Substitutions in a minibinder against a Ferrimicrobium NUDIX protein

The starting design is a 63-residue minibinder that lays three helices against a NUDIX domain-containing protein from Ferrimicrobium.

Target sequence: MPGIVATSSRPETLQMAVSAIVIWRNQLLLVRRSPPIPEQWAPPGGKVNPGEHLLMALRRETREEIGVALNPVRFVAELELHMRAKRYVLVAFLCDIMLEPERLNAATDALETRWLSLENARRLPLAPGVHDVLDRLTLR

Starting design: MITIKEFIKELEKKVKKLEKKTSKESKKKLKVYKKIIEDLKEWLSGNSTVVEAFIDDFAELNE

This is the structural model for those sequences.
Amino acid sequence: MPGIVATSSRPETLQMAVSAIVIWRNQLLLVRRSPPIPEQWAPPGGKVNPGEHLLMALRRETREEIGVALNPVRFVAELELHMRAKRYVLVAFLCDIMLEPERLNAATDALETRWLSLENARRLPLAPGVHDVLDRLTLR
Amino acid sequence: MITIKEFIKELEKKVKKLEKKTSKESKKKLKVYKKIIEDLKEWLSGNSTVVEAFIDDFAELNE
Repeated sequence: MPGIVATSSRPETLQMAVSAIVIWRNQLLLVRRSPPIPEQWAPPGGKVNPGEHLLMALRRETREEIGVALNPVRFVAELELHMRAKRYVLVAFLCDIMLEPERLNAATDALETRWLSLENARRLPLAPGVHDVLDRLTLR
Repeated sequence: MITIKEFIKELEKKVKKLEKKTSKESKKKLKVYKKIIEDLKEWLSGNSTVVEAFIDDFAELNE
């Protein structure tokens, strides 16, 4: 790199992200990431804003992506994700749905969501870290 | 899969290790992990505005 660009690079930031793992009848809920980013599937979730409570971020992202809040009940995975200039600590929680899953499907069809077996989920283009999260689920 | 309480204990072990280090990277991770622990302990207490927000959301899920 030119010496000027290298000396002007900012220190890499470390942010938090959260994911909601929802399983019903042996199927995992995935959402398609927003355009224009390449189509990548992931559990509902996103970045935690500065100062935001971890589970308030989970609430906000799940409401935005699937129209409902999910109840976090267990820990699934904690991963460090590395993208070029950005790093994240991703925390994934197993979540209960407080609505009938059939009702959620109707809302989520409008939001580009899918219910998939773990086998079929692995065949989709998955966002970074999602394969690792799925591996944690197949351990039991 | 483990309980959120068990995860907090795992994070507390990571925090102890990070507190022995002085690098800029260790300090960044320390802030993040302490924040996670704090938030999850508050959640588990059941007595917080975060829990109330979830309850309110479930009451209005169709909006």

The binder's opening loop and first helix cover target strand residues including Phe75, Glu78 and Phe93. Its second helix runs from the target's Leu14 and Met16 to a hydrophobic patch around Leu54 and Leu55, and its third passes the target's Arg59 and Arg63 to reach Met98 and Leu99. All structures and effects on binding here are computed from a model's assessment of the interface, not measured. Each design is made from the template, meaning the best design so far.

What does D57G do in the third helix, where the binder's Asp57 forms salt bridges with the target's Arg59 and Arg63 and rests against Ala69?

It is predicted to be tolerated, and the template stays the same. Gly57 has no lasting contact with the target, and the binder's Ala53 and Phe54 lose some packing. The contacts do not explain why these losses cost so little.

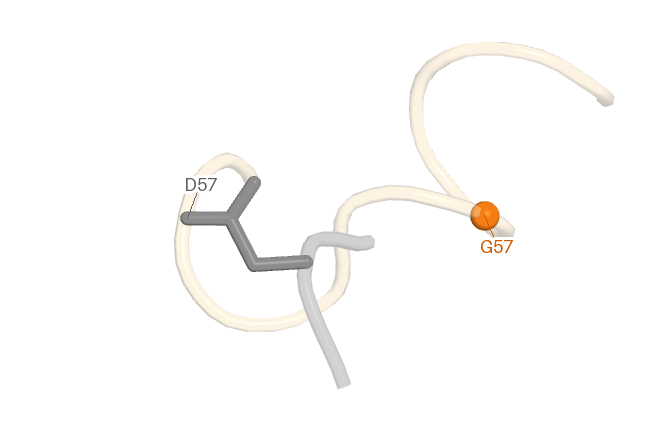
D57G with the old binder laid onto the new pose, the old side chain gray and the new residue orange; target residues, otherwise blue, are too distant to be drawn. Throughout, dashed lines are the polar contacts of just the one model drawn; the text goes by what most predictions agree on, which may be fewer bonds.

In the second helix, the binder's Tyr33 hydrogen-bonds to the target's Glu78 and lies against both Glu78 and Val89. How does Y33F fare?

The substitution is predicted to be harmless, but it is not carried forward. Phe33 gives up the hydrogen bond and keeps both packing partners, which suggests that the ring is enough here.

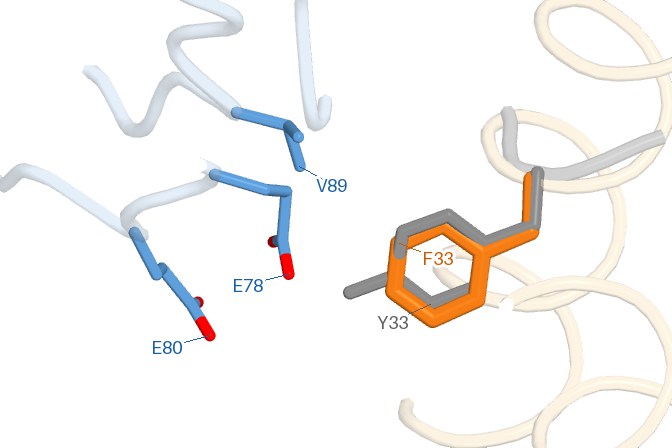
Y33F beside the target's Glu78, Glu80 and Val89.

What happens when K35R and V50S come together? The binder's Lys35, in the second helix, touches the target's Met16 and hydrogen-bonds to the Glu52 backbone, while Val50, in the third, meets the target's His53 and Met56.

This design is neither a better nor a poorer predicted binder, so the template stands. Arg35 keeps the lysine's contacts and adds a hydrogen bond to the backbone of the target's Gly51, while Ser50 falls out of steady contact. The changes may both be minor, or they may cancel.

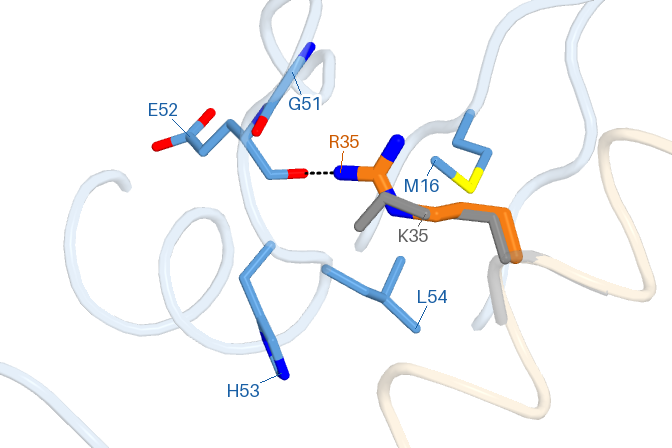
K35R with the target's Met16, Gly51, Glu52, His53 and Leu54.

What about V50T alone, at the same valine over the target's His53 and Met56?

It is predicted to be tolerated and is not kept. Thr50 makes no regular contact, and the binder's Ala53 and Phe54 shed some packing. The valine's contacts therefore seem dispensable.

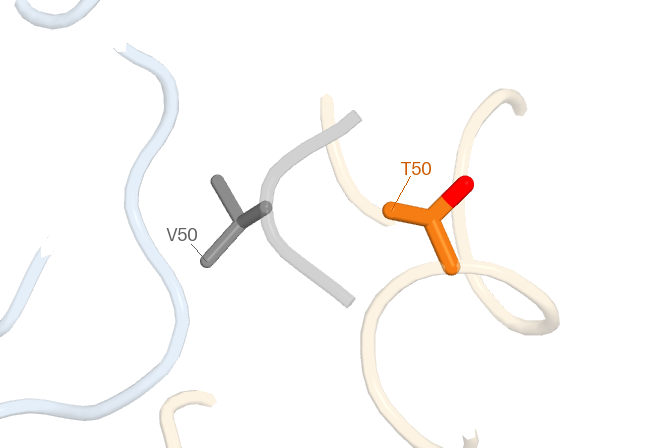
V50T with the old binder laid onto the new pose and no target residue near enough to draw.

How does N62S affect the end of the third helix, where the binder's Asn62 has no consistent partner on the target?

Predicted binding is essentially unchanged, and so the template stays. Ser62 finds no partner either, which probably explains the result.

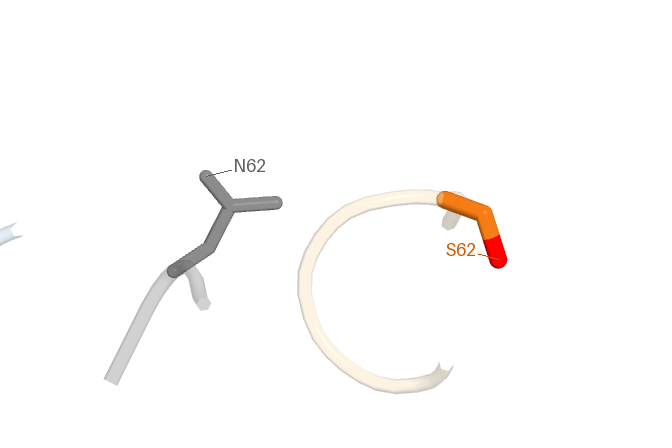
N62S with the old binder laid onto the new pose and no target residue in range.

What comes of pairing F7Y with L61Y? The binder's Phe7, in the first helix, sits against the target's Phe75, Glu78 and Val91, and Leu61, in the third, touches the target's Leu99.

The pair is predicted to improve binding, and this design becomes the template. Tyr7 stays on Phe75 and Val91 and hydrogen-bonds to Glu78. Tyr61 keeps Leu99, reaches the target's Val68, and hydrogen-bonds to the target backbone at Gly67 and Ala69. Adding polar bonds while retaining hydrophobic contact plausibly outweighs losses elsewhere, including the salt bridge from the binder's Glu60 to the target's Arg63. This design alone cannot divide the credit between the tyrosines.

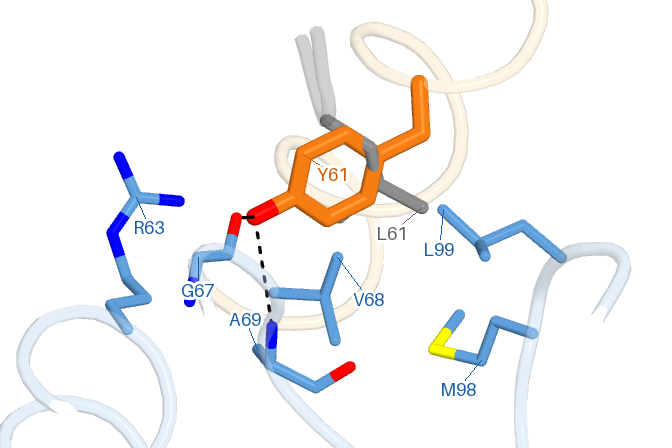
L61Y among the target's Arg63, Gly67, Val68, Ala69, Met98 and Leu99.

What if Y7R replaces that tyrosine on the target's Phe75, Val91 and Glu78, while E25D shortens a second-helix glutamate that pairs with the target's Arg87 and lies near Glu80?

Together they are predicted to weaken binding greatly, and both are dropped. Asp25 keeps the salt bridge. Arg7 still touches Phe75 and bonds to the target's Val76 backbone, but it leaves Val91 and Glu78 and approaches the target's positively charged Arg136. The binder's Ile2 also loses its packing and backbone hydrogen bond with Phe75. Repulsion and disruption around Arg7 look the likelier cause, though neither substitution is tested alone.

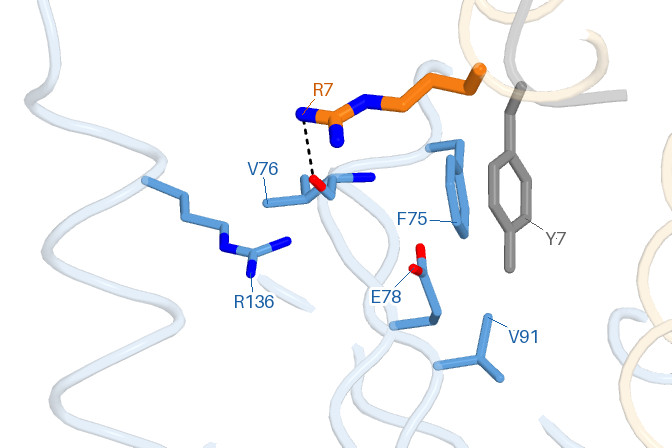
Y7R with the target's Phe75, Val76, Glu78, Val91 and Arg136.

How does a design with L40K and F58Y do? The binder's Leu40, in the second helix, nestles against the target's Leu54, Leu55 and Phe93, and Phe58, in the third, rests on the target's Met98.

It is a far poorer predicted binder, and the template is retained. The binder can no longer be placed reliably on the target, so there are no new contacts to interpret. A charge in a hydrophobic patch is a reasonable suspect, but the pair does not isolate it.

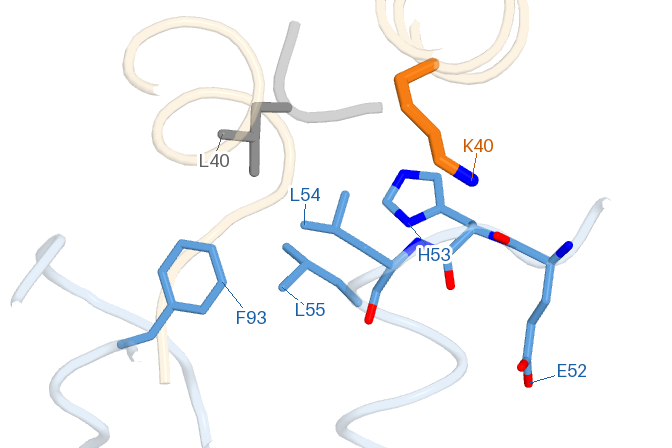
L40K laid onto the earlier design's pose, with the target's Glu52, His53, Leu54, Leu55 and Phe93.

What is the effect of I2V with K28R? In the binder's opening loop, Ile2 lies against the target's Phe75 and shares a backbone hydrogen bond with it. Lys28, in the second helix, bonds to the target's Glu12 backbone, touches Leu14 and sits near Arg87.

These substitutions are predicted to be harmless together, and neither is adopted. Val2 keeps both interactions, as might be expected of a similar branched side chain. Arg28 keeps the Glu12 bond and stays near Arg87 but leaves Leu14, and the binder's Tyr61 loses its bond to the target's Ala69. The preserved backbone bonds may be enough.

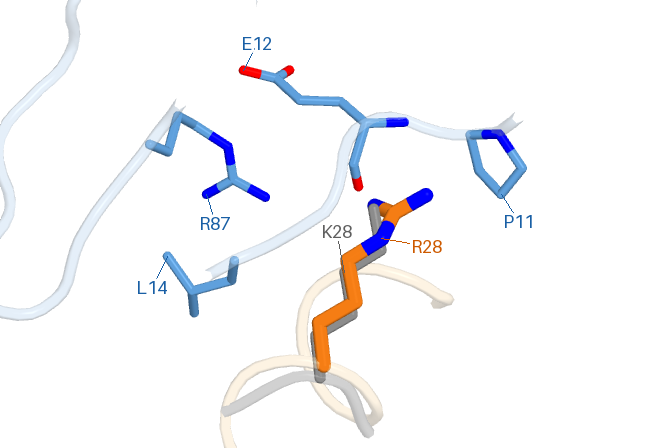
K28R near the target's Pro11, Glu12, Leu14 and Arg87.

And S26A, at a second-helix serine that does not regularly meet the target?

The change is predicted to be tolerated, leaving the template as it is. Ala26 also stays clear of the target, probably why it matters little. New contacts appear from the binder's Met1 to the target's Arg74 and from its Asn62 to the target's Met98 backbone, without evident benefit.

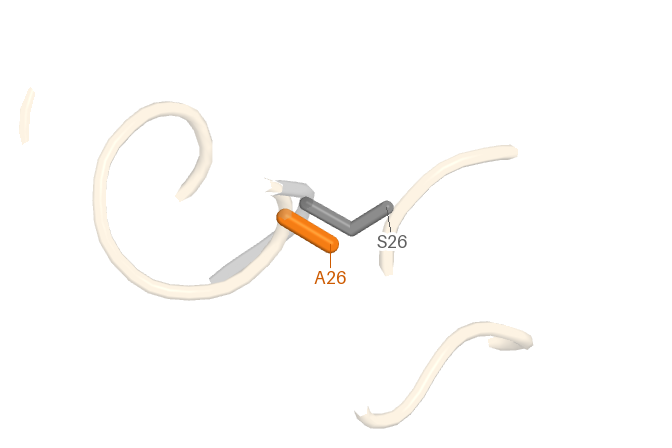
S26A, with no target residue close enough to show.

What does N62L do, given that the template's Asn62 only grazes the target's Met98?

It is predicted to be harmless and is not retained. Leu62 settles on nothing in the target, so its added hydrophobic surface apparently goes unused.

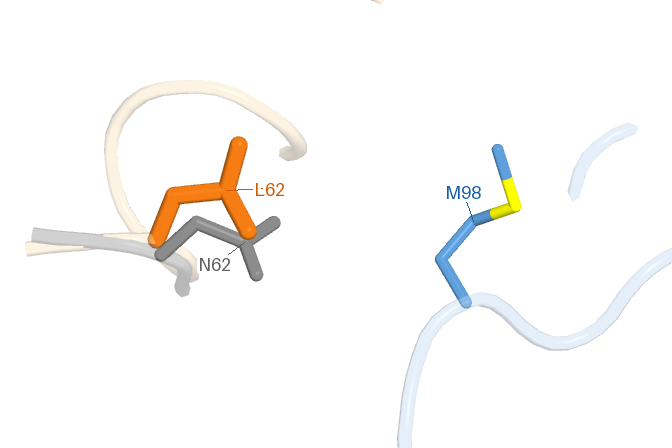
N62L with the target's Met98.

How do K28R and Y33F behave in combination? The binder's Lys28 contacts the target's Glu12 backbone and Leu14, while its Tyr33 touches and hydrogen-bonds to the target's Glu78.

Binding is predicted to stay about the same, and the template holds. Arg28 keeps the backbone bond and leans on Glu12 instead of Leu14, while Phe33 touches Glu78 without a hydrogen bond. Again the hydroxyl at binder position 33 seems optional.

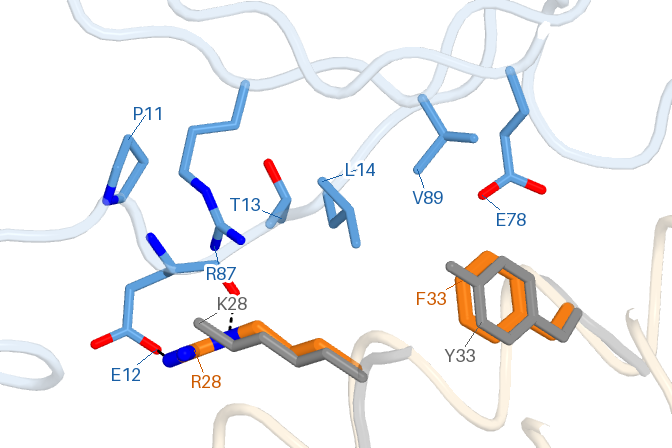
K28R and Y33F with target residues including Glu12, Leu14, Glu78, Arg87 and Val89.

What does L40K do by itself, replacing the leucine against the target's Leu54, Leu55 and Phe93?

It is predicted to be severely damaging and is discarded. Once more, no dependable bound arrangement emerges. Lysine alone is thus enough to cause the loss, most likely because burying its charge among nonpolar side chains is costly.

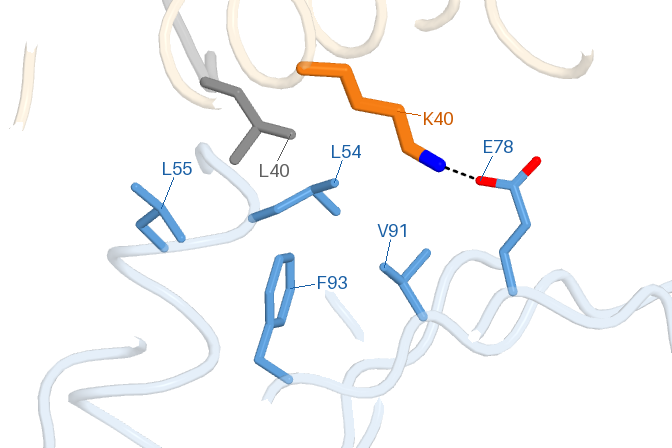
L40K with the target's Leu54, Leu55, Glu78, Val91 and Phe93.

And what does F58Y do by itself, at the phenylalanine on the target's Met98?

This substitution is predicted to strengthen binding and joins Tyr7 and Tyr61 in the template. Tyr58 still rests on Met98, with no hydrogen bond of its own to the target. The binder's Phe54 and Tyr61 now also touch Met98, and its Asn62 bonds to that residue's backbone, though some packing on the target's Leu70 and Arg59 goes. The gain may come from the third helix settling around Met98. Its earlier pairing with L40K hides this benefit.

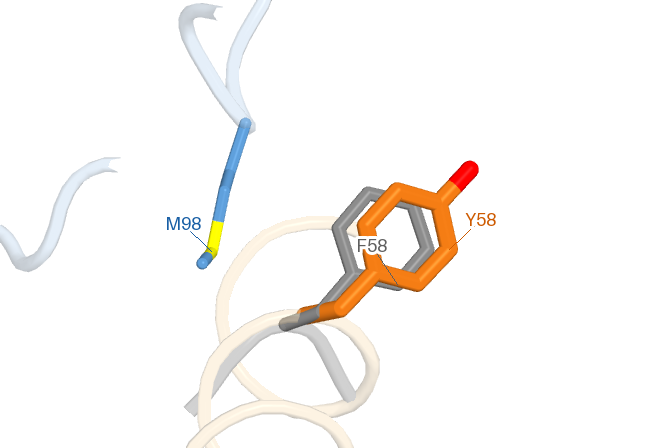
F58Y beside the target's Met98.

What happens when Y7F restores the original residue where the binder's Tyr7 lies against the target's Phe75, Glu78 and Val91 and hydrogen-bonds to Glu78?

The reversal is predicted to impair binding, so Tyr7 stays. Phe7 keeps the same packing partners but lacks the hydrogen bond, which suggests that this hydroxyl matters. The binder's Tyr61 also trades a bond with the target's Arg103 for one with Arg63, so the effect may not be wholly local.

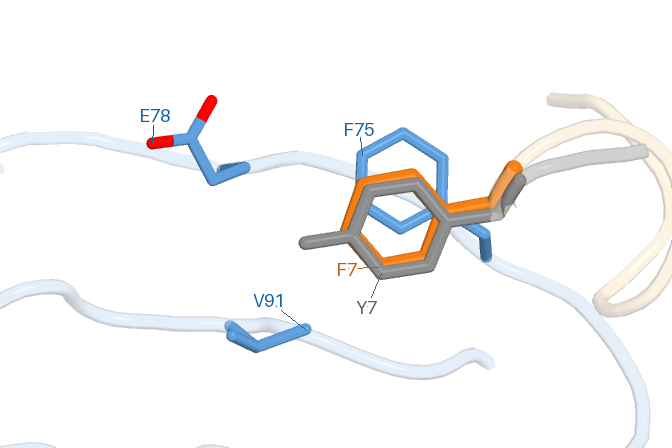
Y7F with the target's Phe75, Glu78 and Val91.

How does K29S fare in the second helix, where the binder's Lys29 forms a salt bridge with the target's Glu80?

It is predicted to be harmful, and the template keeps its lysine. Ser29 merely brushes the target's Leu14. Being short and uncharged, it cannot replace the salt bridge, which is the likely reason for the decline.

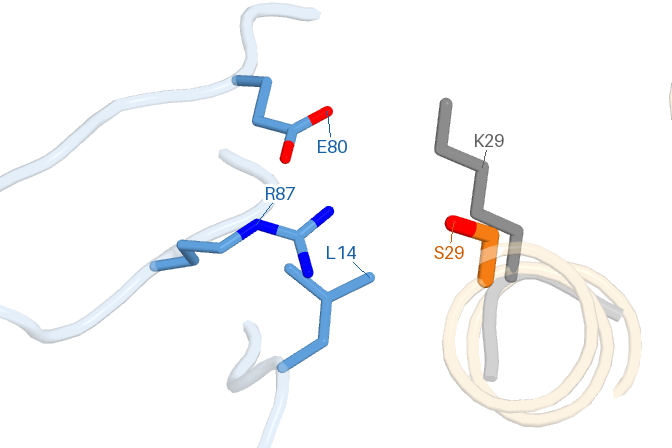
K29S with the target's Leu14, Glu80 and Arg87.

The best design overall carries F7Y, F58Y and L61Y. It is a better predicted binder than the starting design, and its interface is modelled with confidence.

Final design: MITIKEYIKELEKKVKKLEKKTSKESKKKLKVYKKIIEDLKEWLSGNSTVVEAFIDDYAEYNE

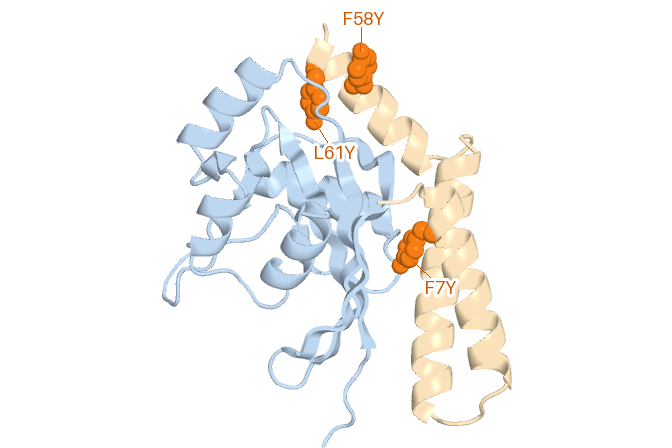
The final complex, with the target pale blue, the binder pale orange and the side chains that differ from the start as orange spheres.

What does this target want from a binder?

The predictions favor a hydrophobic side chain such as leucine at binder position 40, facing the target's Leu54, Leu55 and Phe93. They favor tyrosine at position 7, covering the target's Phe75 and Val91 while bonding to Glu78, and a positive side chain at position 29, opposite the target's Glu80. Near the target's Met98 and Leu99 they favor tyrosine at binder position 58 and perhaps at 61, which is never changed alone. The binder's Val32, Ile36, Asp39, Trp43 and Phe54 also line the interface but remain untested.

Binder positions 2, 26, 28, 33, 35, 50, 57 and 62 accept the substitutions tried, so not every modelled hydrogen bond or salt bridge is needed. The predictions argue against lysine at position 40 above all, against losing the hydroxyl at 7 or the lysine at 29, and probably against arginine at 7, near the target's Arg136.